The target is a GYD family protein from Methylocaldum marinum.

Target sequence: MSLRPAEPSTSWSVRVSPDAFHVAYPLPCDLVSNTAEGLIMAIYIVLNQFTDQGVRALKDTTKRADTIREMARKLGVTTKAFYWTLGDYDVVDIFDAPDDASIAALVASIGAAGNVRTQTLRAFSEEEMNGIIAKLG

Starting nanobody, numbered sequentially rather than by an antibody scheme: QVQLAETGGGLVQPGGARTLSCAASESVSSLLGVGWYRQAPGKPRELVAEIVLAGKLTYGDSLKGRFTISRDNAANTVNLQMNNLAPEDTALYYCNAESFLGGGIYKYWGQGTQVTVSS

Here is the predicted structure of the unmutated complex.
């Protein structure tokens, strides 16, 4: 008897389409270098809310972030930033990843610790967005 | 649970070469990290070389490019080629593997294989 609907976010929020809320599971990328530079990285933003477990152990939160940085490194994911935030989310993580599978593995590992629930956004830089706009002809 | 078994240790003359091998109970290509550490008497354990799941190689700073780590997927081993060995390379060499466990990194260690460099 403890079901509660999530509170809707305000109009200030930038939202990924509800249809894009599914965890993105790209087809496996070629993990062997597929370009001369060997690096094609995409931007991901991970929104975290502490679970009851996570908030009770709040003193460990920056140590948990250190573990996440190490996991990211081993998966080929670059950690750009962690921010602990006020509001509906408790931590915002910014990553560069070579493919959806790598970020999905990282996010699954983060969630498996039981300290946060996550939502993942595939983000586009201005340069990438200009490339998308070019397709609109 | 990852079980690791090292082979290839022994006595080596200075300037010599040796290949260490580590057999793993799980696929070496699917572990979060696999690698080699060493511990000389009276010194802390130090990283020799690792390969992470993403494929990137990392070597310890003190090796001067003399060591090469590789995976052999057919044999399911992690191999350490050591060249131009010197007395300071005398140590117990440990195979290491890492996996996800409960949202963190769990480390597994072999029993170690002794490499002794003496004239």
């Amino acid at each position: 008897m403890s079901l509660r609907p999530a509170e809707p976010s305000t109009s200030w929020s930038v939202r990924v389409s509800p249809d894009a809320f599914h965890v993105a599971y790209p087809l496996p990328c070629d993990l062997v270098s597929n370009t001369a530079e060997g690096l094609i990285m995409a931007i991901y933003i991970v929104l975290n809310q502490f679970t009851d477990q996570g908030v009770r152990a709040l003193k460990d939160t920056t140590k948990r972030a250190d573990t996440i940085r190490e996991m990211a490194r081993k998966l080929g994911v670059t950690t750009k930033a962690f921010y602990w935030t006020l509001g509906d989310y408790d931590v915002v993580d910014i990553f560069d990843a070579p493919d959806d599978a790598s970020i999905a593995a990282l996010v699954a590992s983060i969630g498996a610790a039981g300290n946060v629930r996550t939502q993942t956004l595939r983000a586009f830089s201005e340069e990438e967005m200009n490339g998308i706009i070019a397709k609109l002809g | 649970q990852v079980q690791l078994a090292e082979t290839g240790g022994g006595l080596v003359q200075p300037g010599g070469a040796r290949t260490l091998s580590c057999a793993a109970s799980e696929s070496v290509s699917s572990l979060l990290g696999v690698g080699w550490y060493r511990q000389a008497p009276g010194k802390p354990r130090e990283l020799v070389a690792e390969i992470v799941l993403a494929g990137k190689l990392t070597y310890g700073d003190s090796l001067k490019g003399r060591f090469t780590i590789s995976r052999d997927n057919a044999a399911n081993t992690v191999n350490l080629q050591m060249n131009n060995l010197a007395p300071e390379d005398t140590a117990l060499y440990y195979c290491n593997a890492e996996s996800f466990l409960g949202g963190g990194i769990y480390k597994y260690w072999g029993q170690g294989t002794q490499v002794t460099v003496s004239s």

All structures and binding effects described here are predicted by computer, and none is measured experimentally.

## Variant 1

Problem: What does G104P, in the nanobody's CDR3 loop, do to predicted binding?

Solution: G104P is predicted to be deleterious. Gly104 only grazes target Met71, yet the variant has no reliable pose. Proline may restrict the loop's backbone unfavorably. The starting sequence remains the working design.

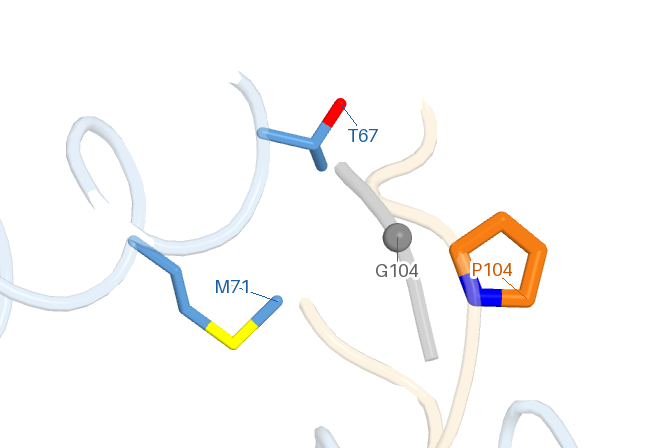
G104P near target Thr67 and Met71, with the old side chain gray, the new one orange and target residues blue. In every panel, a dashed line is a polar contact in that particular model; some don't hold up in repeat predictions, and the text doesn't count them.

## Variant 2

Problem: How does a variant with L32F in CDR1, E50G in CDR2 and G104A fare?

Solution: Predicted binding is much weaker. In the working design, Leu32 rests against target Lys74 and Leu75, while Glu50 forms salt bridges with target Arg73 and Lys74. The variant cannot be placed with confidence. Glycine cannot form those bridges, a plausible cost, though the other substitutions may contribute.

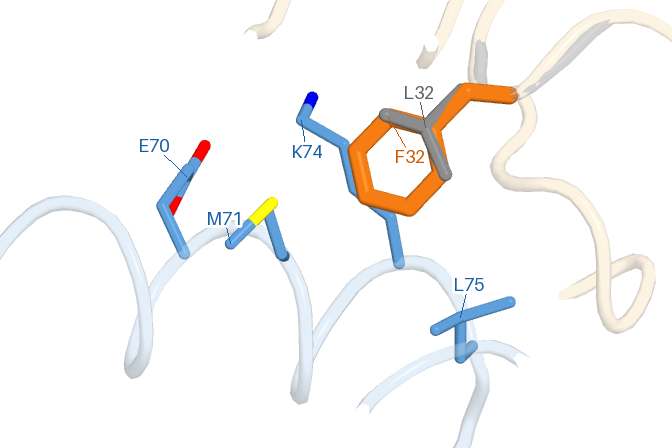
L32F among target Glu70, Met71, Lys74 and Leu75.

## Variant 3

Problem: What follows from combining L32R, E50D and, in CDR3, G103E?

Solution: This variant is far inferior by the score, and its pose is uncertain. Arginine would bring a positive charge near target Lys74, and aspartate might fall short of Glu50's salt bridges. Glutamate could also crowd the spot where Gly103 skims target Met71, Ser109, Ala112 and Ala113.

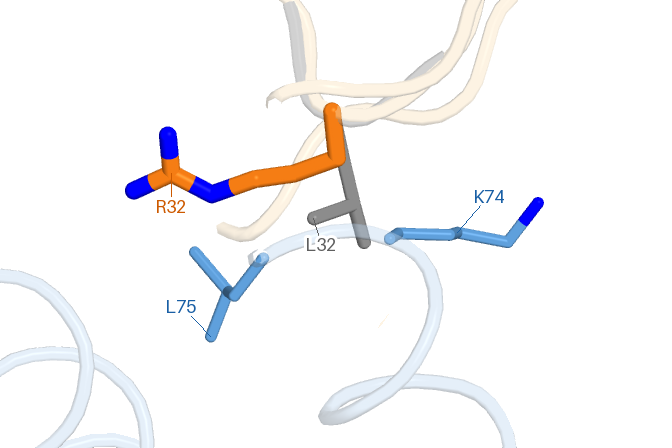
L32R beside target Lys74 and Leu75.

## Variant 4

Problem: What is the effect of V52T and L53I in CDR2, with E98D in CDR3?

Solution: Together they are predicted to be beneficial. Thr52 lies against target Lys74, as valine does. Ile53 trades leucine's backbone hydrogen bond with that lysine for packing against target Leu75. The shorter Asp98 keeps the salt bridge to target Lys74 and now also packs against it.

A closer fit may outweigh the new proximity of binder Lys107 to the same positive charge. All three substitutions enter the working design.

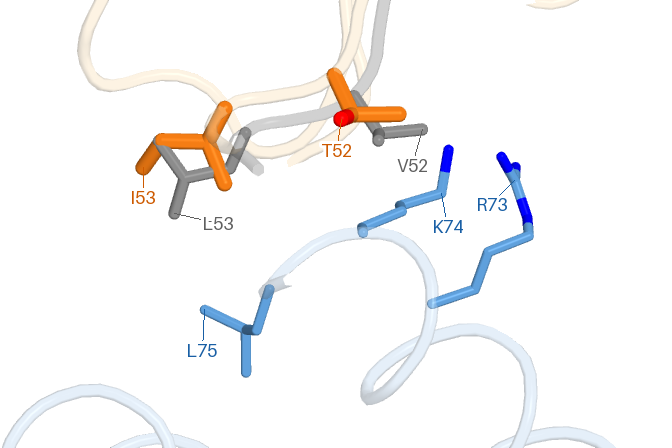
V52T and L53I with target Arg73, Lys74 and Leu75.

## Variant 5

Problem: How do K56S in CDR2, F100Y in CDR3 and G104E change the prediction?

Solution: Predicted binding is stronger. Like Phe100, Tyr100 contacts target Met71 and Ser109, but it gives up target Leu75 and adds a hydrogen bond to the Ser109 backbone. Ser56 drops lysine's faint contact with target Arg73, and Glu104 only brushes target Thr67.

The pose shifts, taking Leu32 from target Leu75 to Met71, Ile105 from target Lys74 to Thr67, and Asp98 near the like-charged target Glu70. The new hydrogen bond may help, but its effect is not isolated. All three substitutions carry forward.

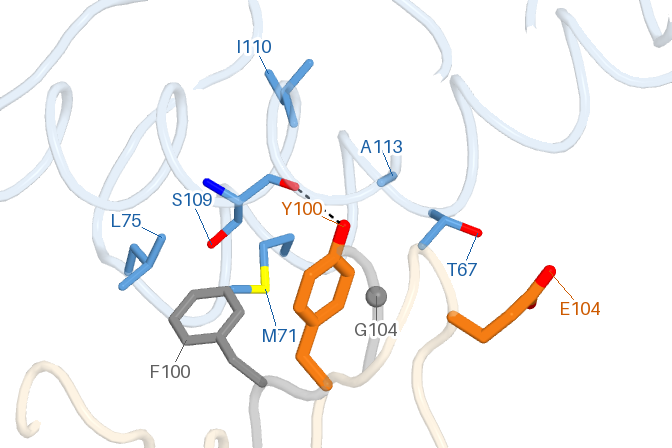
F100Y and G104E with target Thr67, Met71, Leu75 and Ser109.

## Variant 6

Problem: What happens when L32F and its CDR1 neighbor G33N accompany Y100A?

Solution: The set is predicted to be strongly deleterious, and no dependable pose emerges. Alanine lacks the ring and hydroxyl with which Tyr100 engages target Met71 and Ser109. Enlarging both Leu32 and Gly33 may also crowd target Lys74.

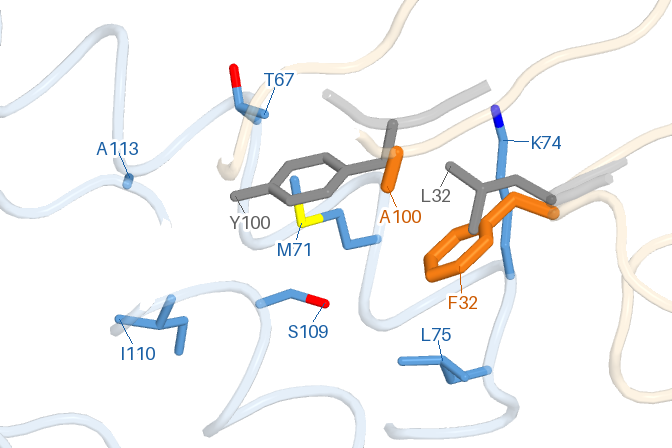
L32F and Y100A with target Met71, Lys74, Leu75 and Ser109.

## Variant 7

Problem: How does I53Y perform alongside the CDR3 substitutions G103N and I105D?

Solution: By the score, this variant is far inferior. Tyr53 still meets target Leu75, but neither Asn103 nor Asp105 holds a steady contact. Ile105 packs against target Thr67 and Glu70 in the working design, so an aspartate there may be repelled by the glutamate.

In the shifted pose, Tyr100 loses its hydrogen bond and Asp98 its packing against target Lys74. New contacts from Leu32 to target Leu75 and Leu101 to target Ser109 apparently fail to compensate.

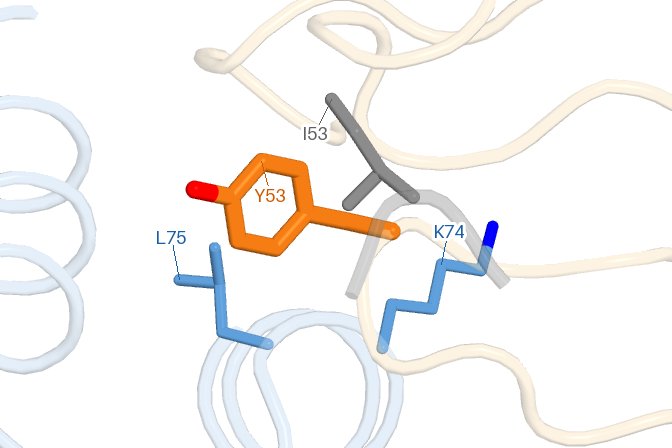
I53Y beside target Lys74 and Leu75.

## Variant 8

Problem: What do the aromatic substitutions I53F, Y100F and I105Y do together?

Solution: Predicted binding is weaker, and the nanobody adopts a different pose. Phe53 retains contact with target Leu75. Phe100 keeps target Met71 but loses both packing and hydrogen bonding with Ser109. Tyr105 keeps target Thr67 and exchanges target Glu70 for a hydrogen bond to Lys74. That new bond seems insufficient to offset the rearrangement.

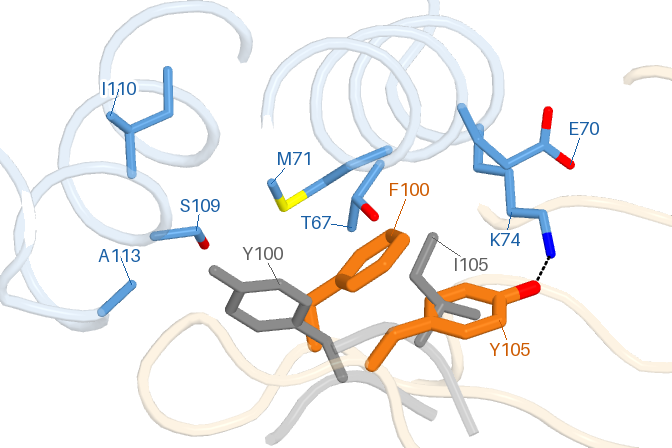
Y100F and I105Y with target Thr67, Glu70, Met71, Lys74 and Ser109.

## Variant 9

Problem: What results from I53F, the adjacent A54M and E104R?

Solution: These are predicted to be highly deleterious, leaving the pose unresolved. In the working design, Ala54 nestles against target Leu75 and forms a backbone hydrogen bond with target Lys74. Methionine may be too large for so close an approach, although the ring at 53 and the charge reversal at 104 could also matter.

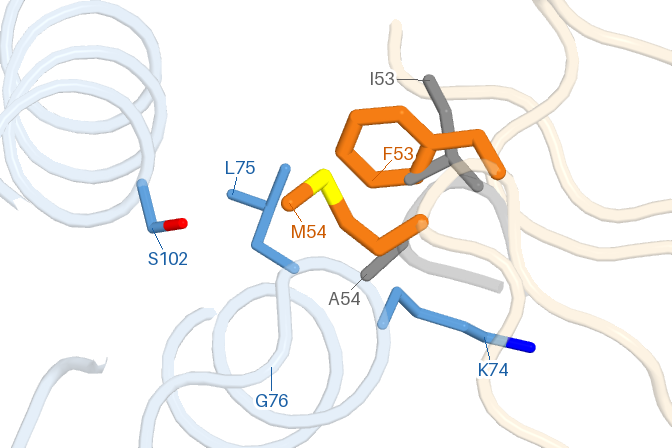
A54M and I53F near target Lys74, Leu75 and Gly76.

## Variant 10

Problem: How does the combination of L32F, D98E and Y100F compare with the working design?

Solution: It is far inferior by the score. Phe32 adds target Leu75 to leucine's contacts, but the pose shifts. Glu98 keeps the salt bridge to target Lys74 without packing against it, Phe100 lacks the hydrogen bond to target Ser109, and Thr52 loses one to the target Lys74 backbone. The extra hydrophobic contact may be worth less than these losses.

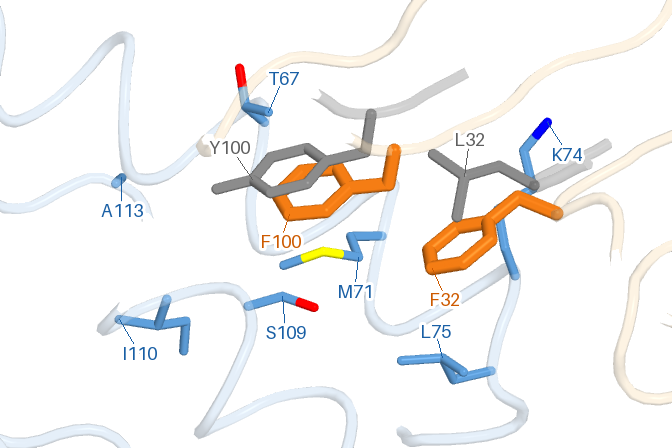
Y100F and L32F with target Met71, Lys74, Leu75 and Ser109.

## Variant 11

Problem: What does Y100N do on its own?

Solution: Y100N is superior by the score. Tyr100 packs against target Met71 and Ser109 and bonds to the serine's backbone. Asn100 keeps the Met71 contact and makes its own hydrogen bond to Ser109. The pose shifts, and Leu32 regains target Leu75. The smaller polar side chain may let the nanobody settle more favorably against the helices. Asn100 joins the working design.

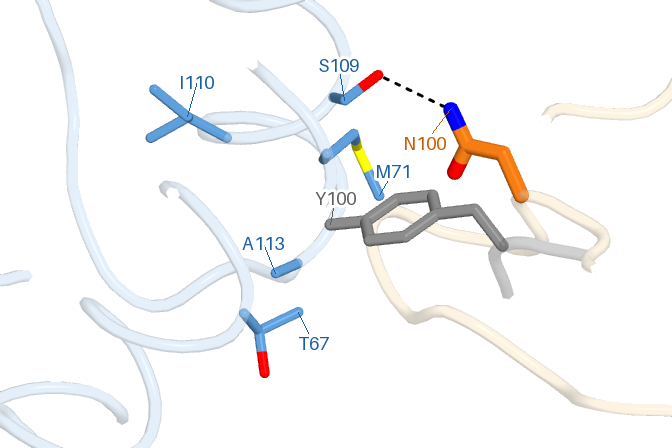
Y100N among target Met71, Ser109, Ile110 and Ala113.

## Variant 12

Problem: What is the outcome of G33A, T58E in CDR2 and N100Y?

Solution: Predicted binding is weaker. Ala33 gains packing against target Lys74, and Glu58 turns threonine's glancing contact with target Arg73 into a salt bridge. However, as Tyr100 resumes its former contacts, the pose shifts, Leu32 leaves target Leu75 and Asp98 stops packing against target Lys74. Undoing Y100N plausibly outweighs the gains.

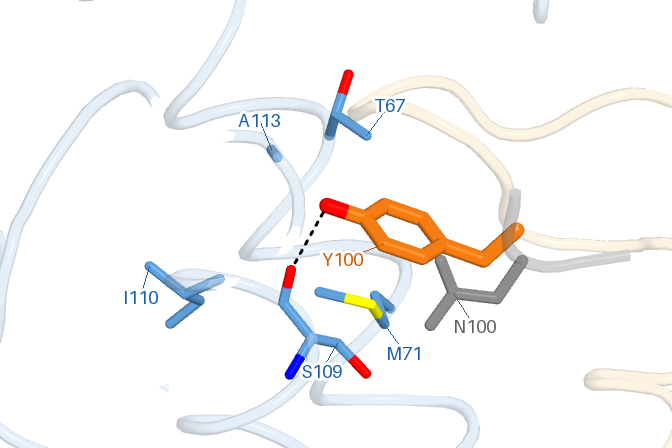
N100Y with target Thr67, Met71, Ser109 and Ala113.

## Variant 13

Problem: What if T58E and N100Y come with S99R in CDR3?

Solution: This combination is predicted to be deleterious. Glu58 again pairs with target Arg73, while position 99 has no lasting target contact before or after. Leu32 again loses target Leu75. That recurring loss points toward Tyr100, and the value of Glu58 alone remains unknown.

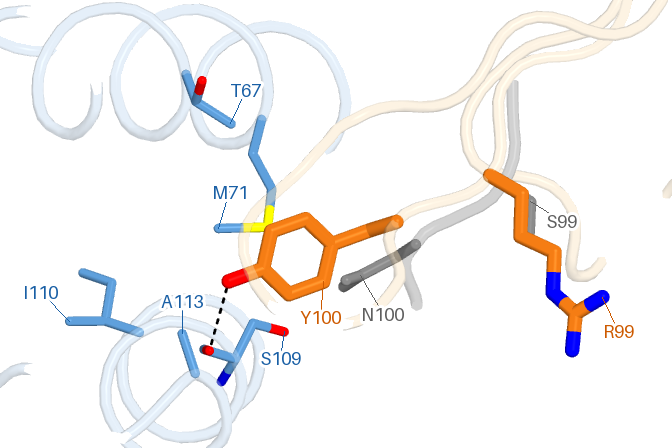
N100Y and S99R with target Met71, Ser109 and Ala113.

## Variant 14

Problem: How does the single substitution I105V fare?

Solution: I105V is inferior by the score. Ile105 lies across target Thr67, Glu70 and Met71, whereas valine, one carbon smaller, only grazes Thr67 and Met71. Asp98 escapes the like charge of target Glu70 but loses its packing against target Lys74. Isoleucine's extra reach appears useful here.

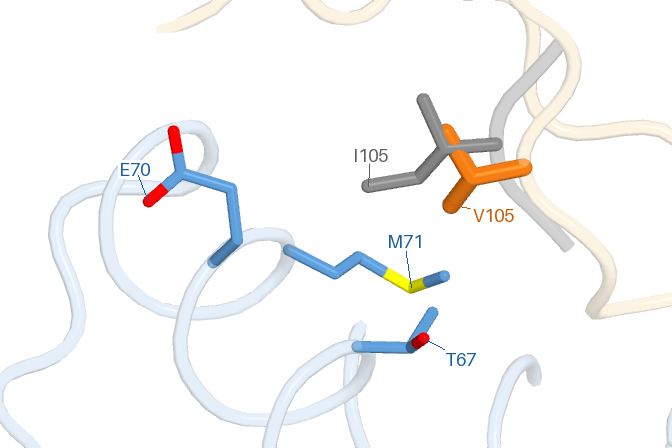
I105V beside target Thr67, Glu70 and Met71.

## Variant 15

Problem: What comes of I53A, A54S and N100F?

Solution: Predicted binding is far weaker. Ala53 exchanges packing against target Leu75 for a backbone hydrogen bond to target Lys74, while Thr52 loses its bond to that lysine. Ser54 preserves alanine's contacts. Phe100 touches target Met71 and Ser109 without asparagine's hydrogen bond. The losses at binder positions 52, 53 and 100 may all contribute.

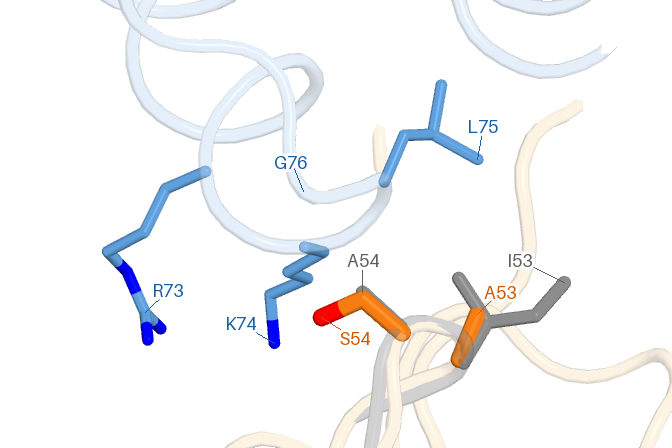
A54S and I53A with target Arg73, Lys74, Leu75 and Gly76.

## Variant 16

Problem: How does the prediction respond to L32Q, I53W and A54M?

Solution: The variant is far inferior by the score and has no trustworthy pose. Leu32, Ile53 and Ala54 all meet target Leu75 in the working design. Making one polar and enlarging the other two probably disrupts this hydrophobic cluster.

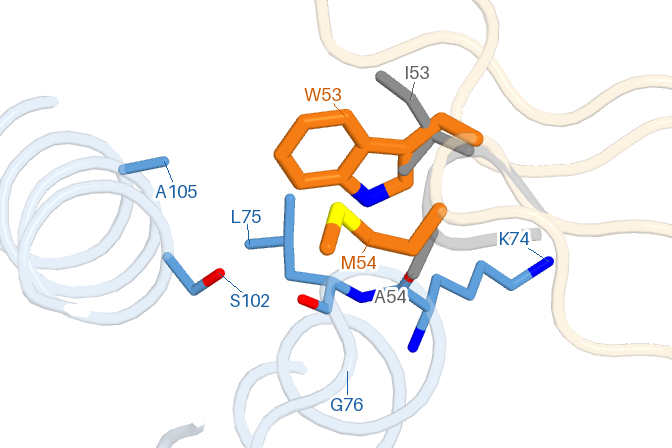
A54M and I53W near target Lys74, Leu75 and Gly76.

## Variant 17

Problem: What is the effect of L32Q alone?

Solution: L32Q is predicted to be strongly deleterious. Leucine fits against target Met71, Lys74 and Leu75, while glutamine merely brushes the first two. Asn100 also loses its packing against target Met71, as does Ile105 against target Thr67 and Glu70. This suggests that Leu32 is a hydrophobic anchor that also helps seat CDR3.

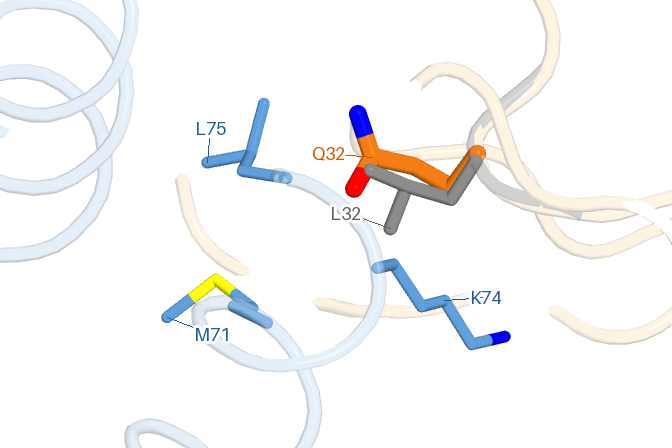
L32Q among target Met71, Lys74 and Leu75.

## Variant 18

Problem: What happens with the valine substitutions E50V, I53V and E104V?

Solution: Predicted binding is much weaker, and the complex cannot be modelled reliably. Valine cannot replace Glu50's salt bridges to target Arg73 and Lys74, and it offers target Leu75 less surface than Ile53 does. Glu104 makes only light contacts, so the bridges are a likelier cause, though they are not tested separately.

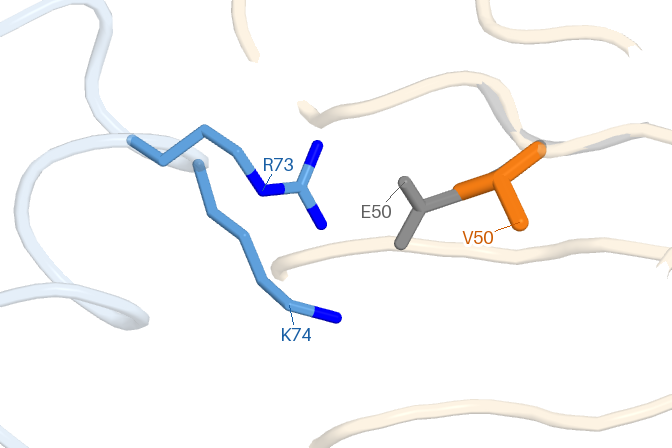
E50V beside target Arg73 and Lys74.

## What the predictions favor

The best design overall is variant 11, which carries V52T, L53I, K56S, E98D, F100N and G104E relative to the start. Its predicted binding is much stronger than the starting nanobody's, and its interface is modelled with confidence.

Final sequence: QVQLAETGGGLVQPGGARTLSCAASESVSSLLGVGWYRQAPGKPRELVAEITIAGSLTYGDSLKGRFTISRDNAANTVNLQMNNLAPEDTALYYCNADSNLGGEIYKYWGQGTQVTVSS

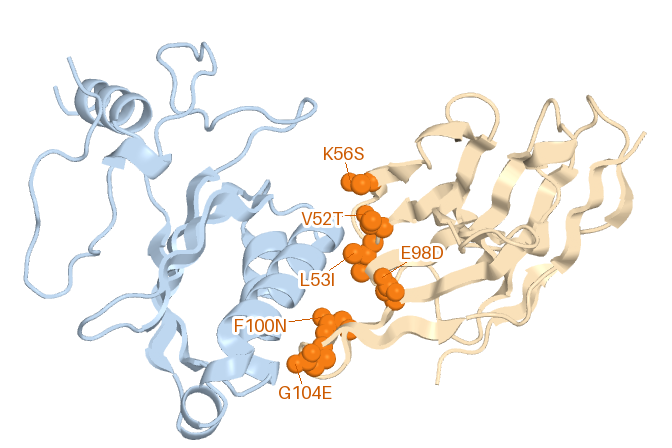
The final complex, with the target pale blue, the binder pale orange and side chains that differ from the start as orange spheres.

The predictions favor a binder that surrounds target Lys74 with both charge and packing. Glu50 pairs with target Arg73 and Lys74, and the short acid Asp98 also engages the lysine, whose backbone forms hydrogen bonds with the compact Thr52 and Ala54.

The neighboring helical surface favors aliphatic side chains: Leu32 against target Met71 and Leu75, Ile53 against target Leu75, and Ile105 across target Thr67, Glu70 and Met71. At binder position 100, a small polar asparagine facing target Ser109 is preferred to tyrosine, and nearby Gly102 adds a backbone hydrogen bond to target Ala113. Support is clearest for Leu32, Asn100 and Ile105, each tested by a single substitution.

The predictions argue against glutamine at binder position 32, valine at 105 and proline at 104. Less directly, combined substitutions warn against phenylalanine or arginine at 32, replacing Glu50, bulky residues at 53 and 54, and an acid at 105. An added salt bridge or hydrogen bond does not ensure stronger predicted binding when the existing packing is disturbed.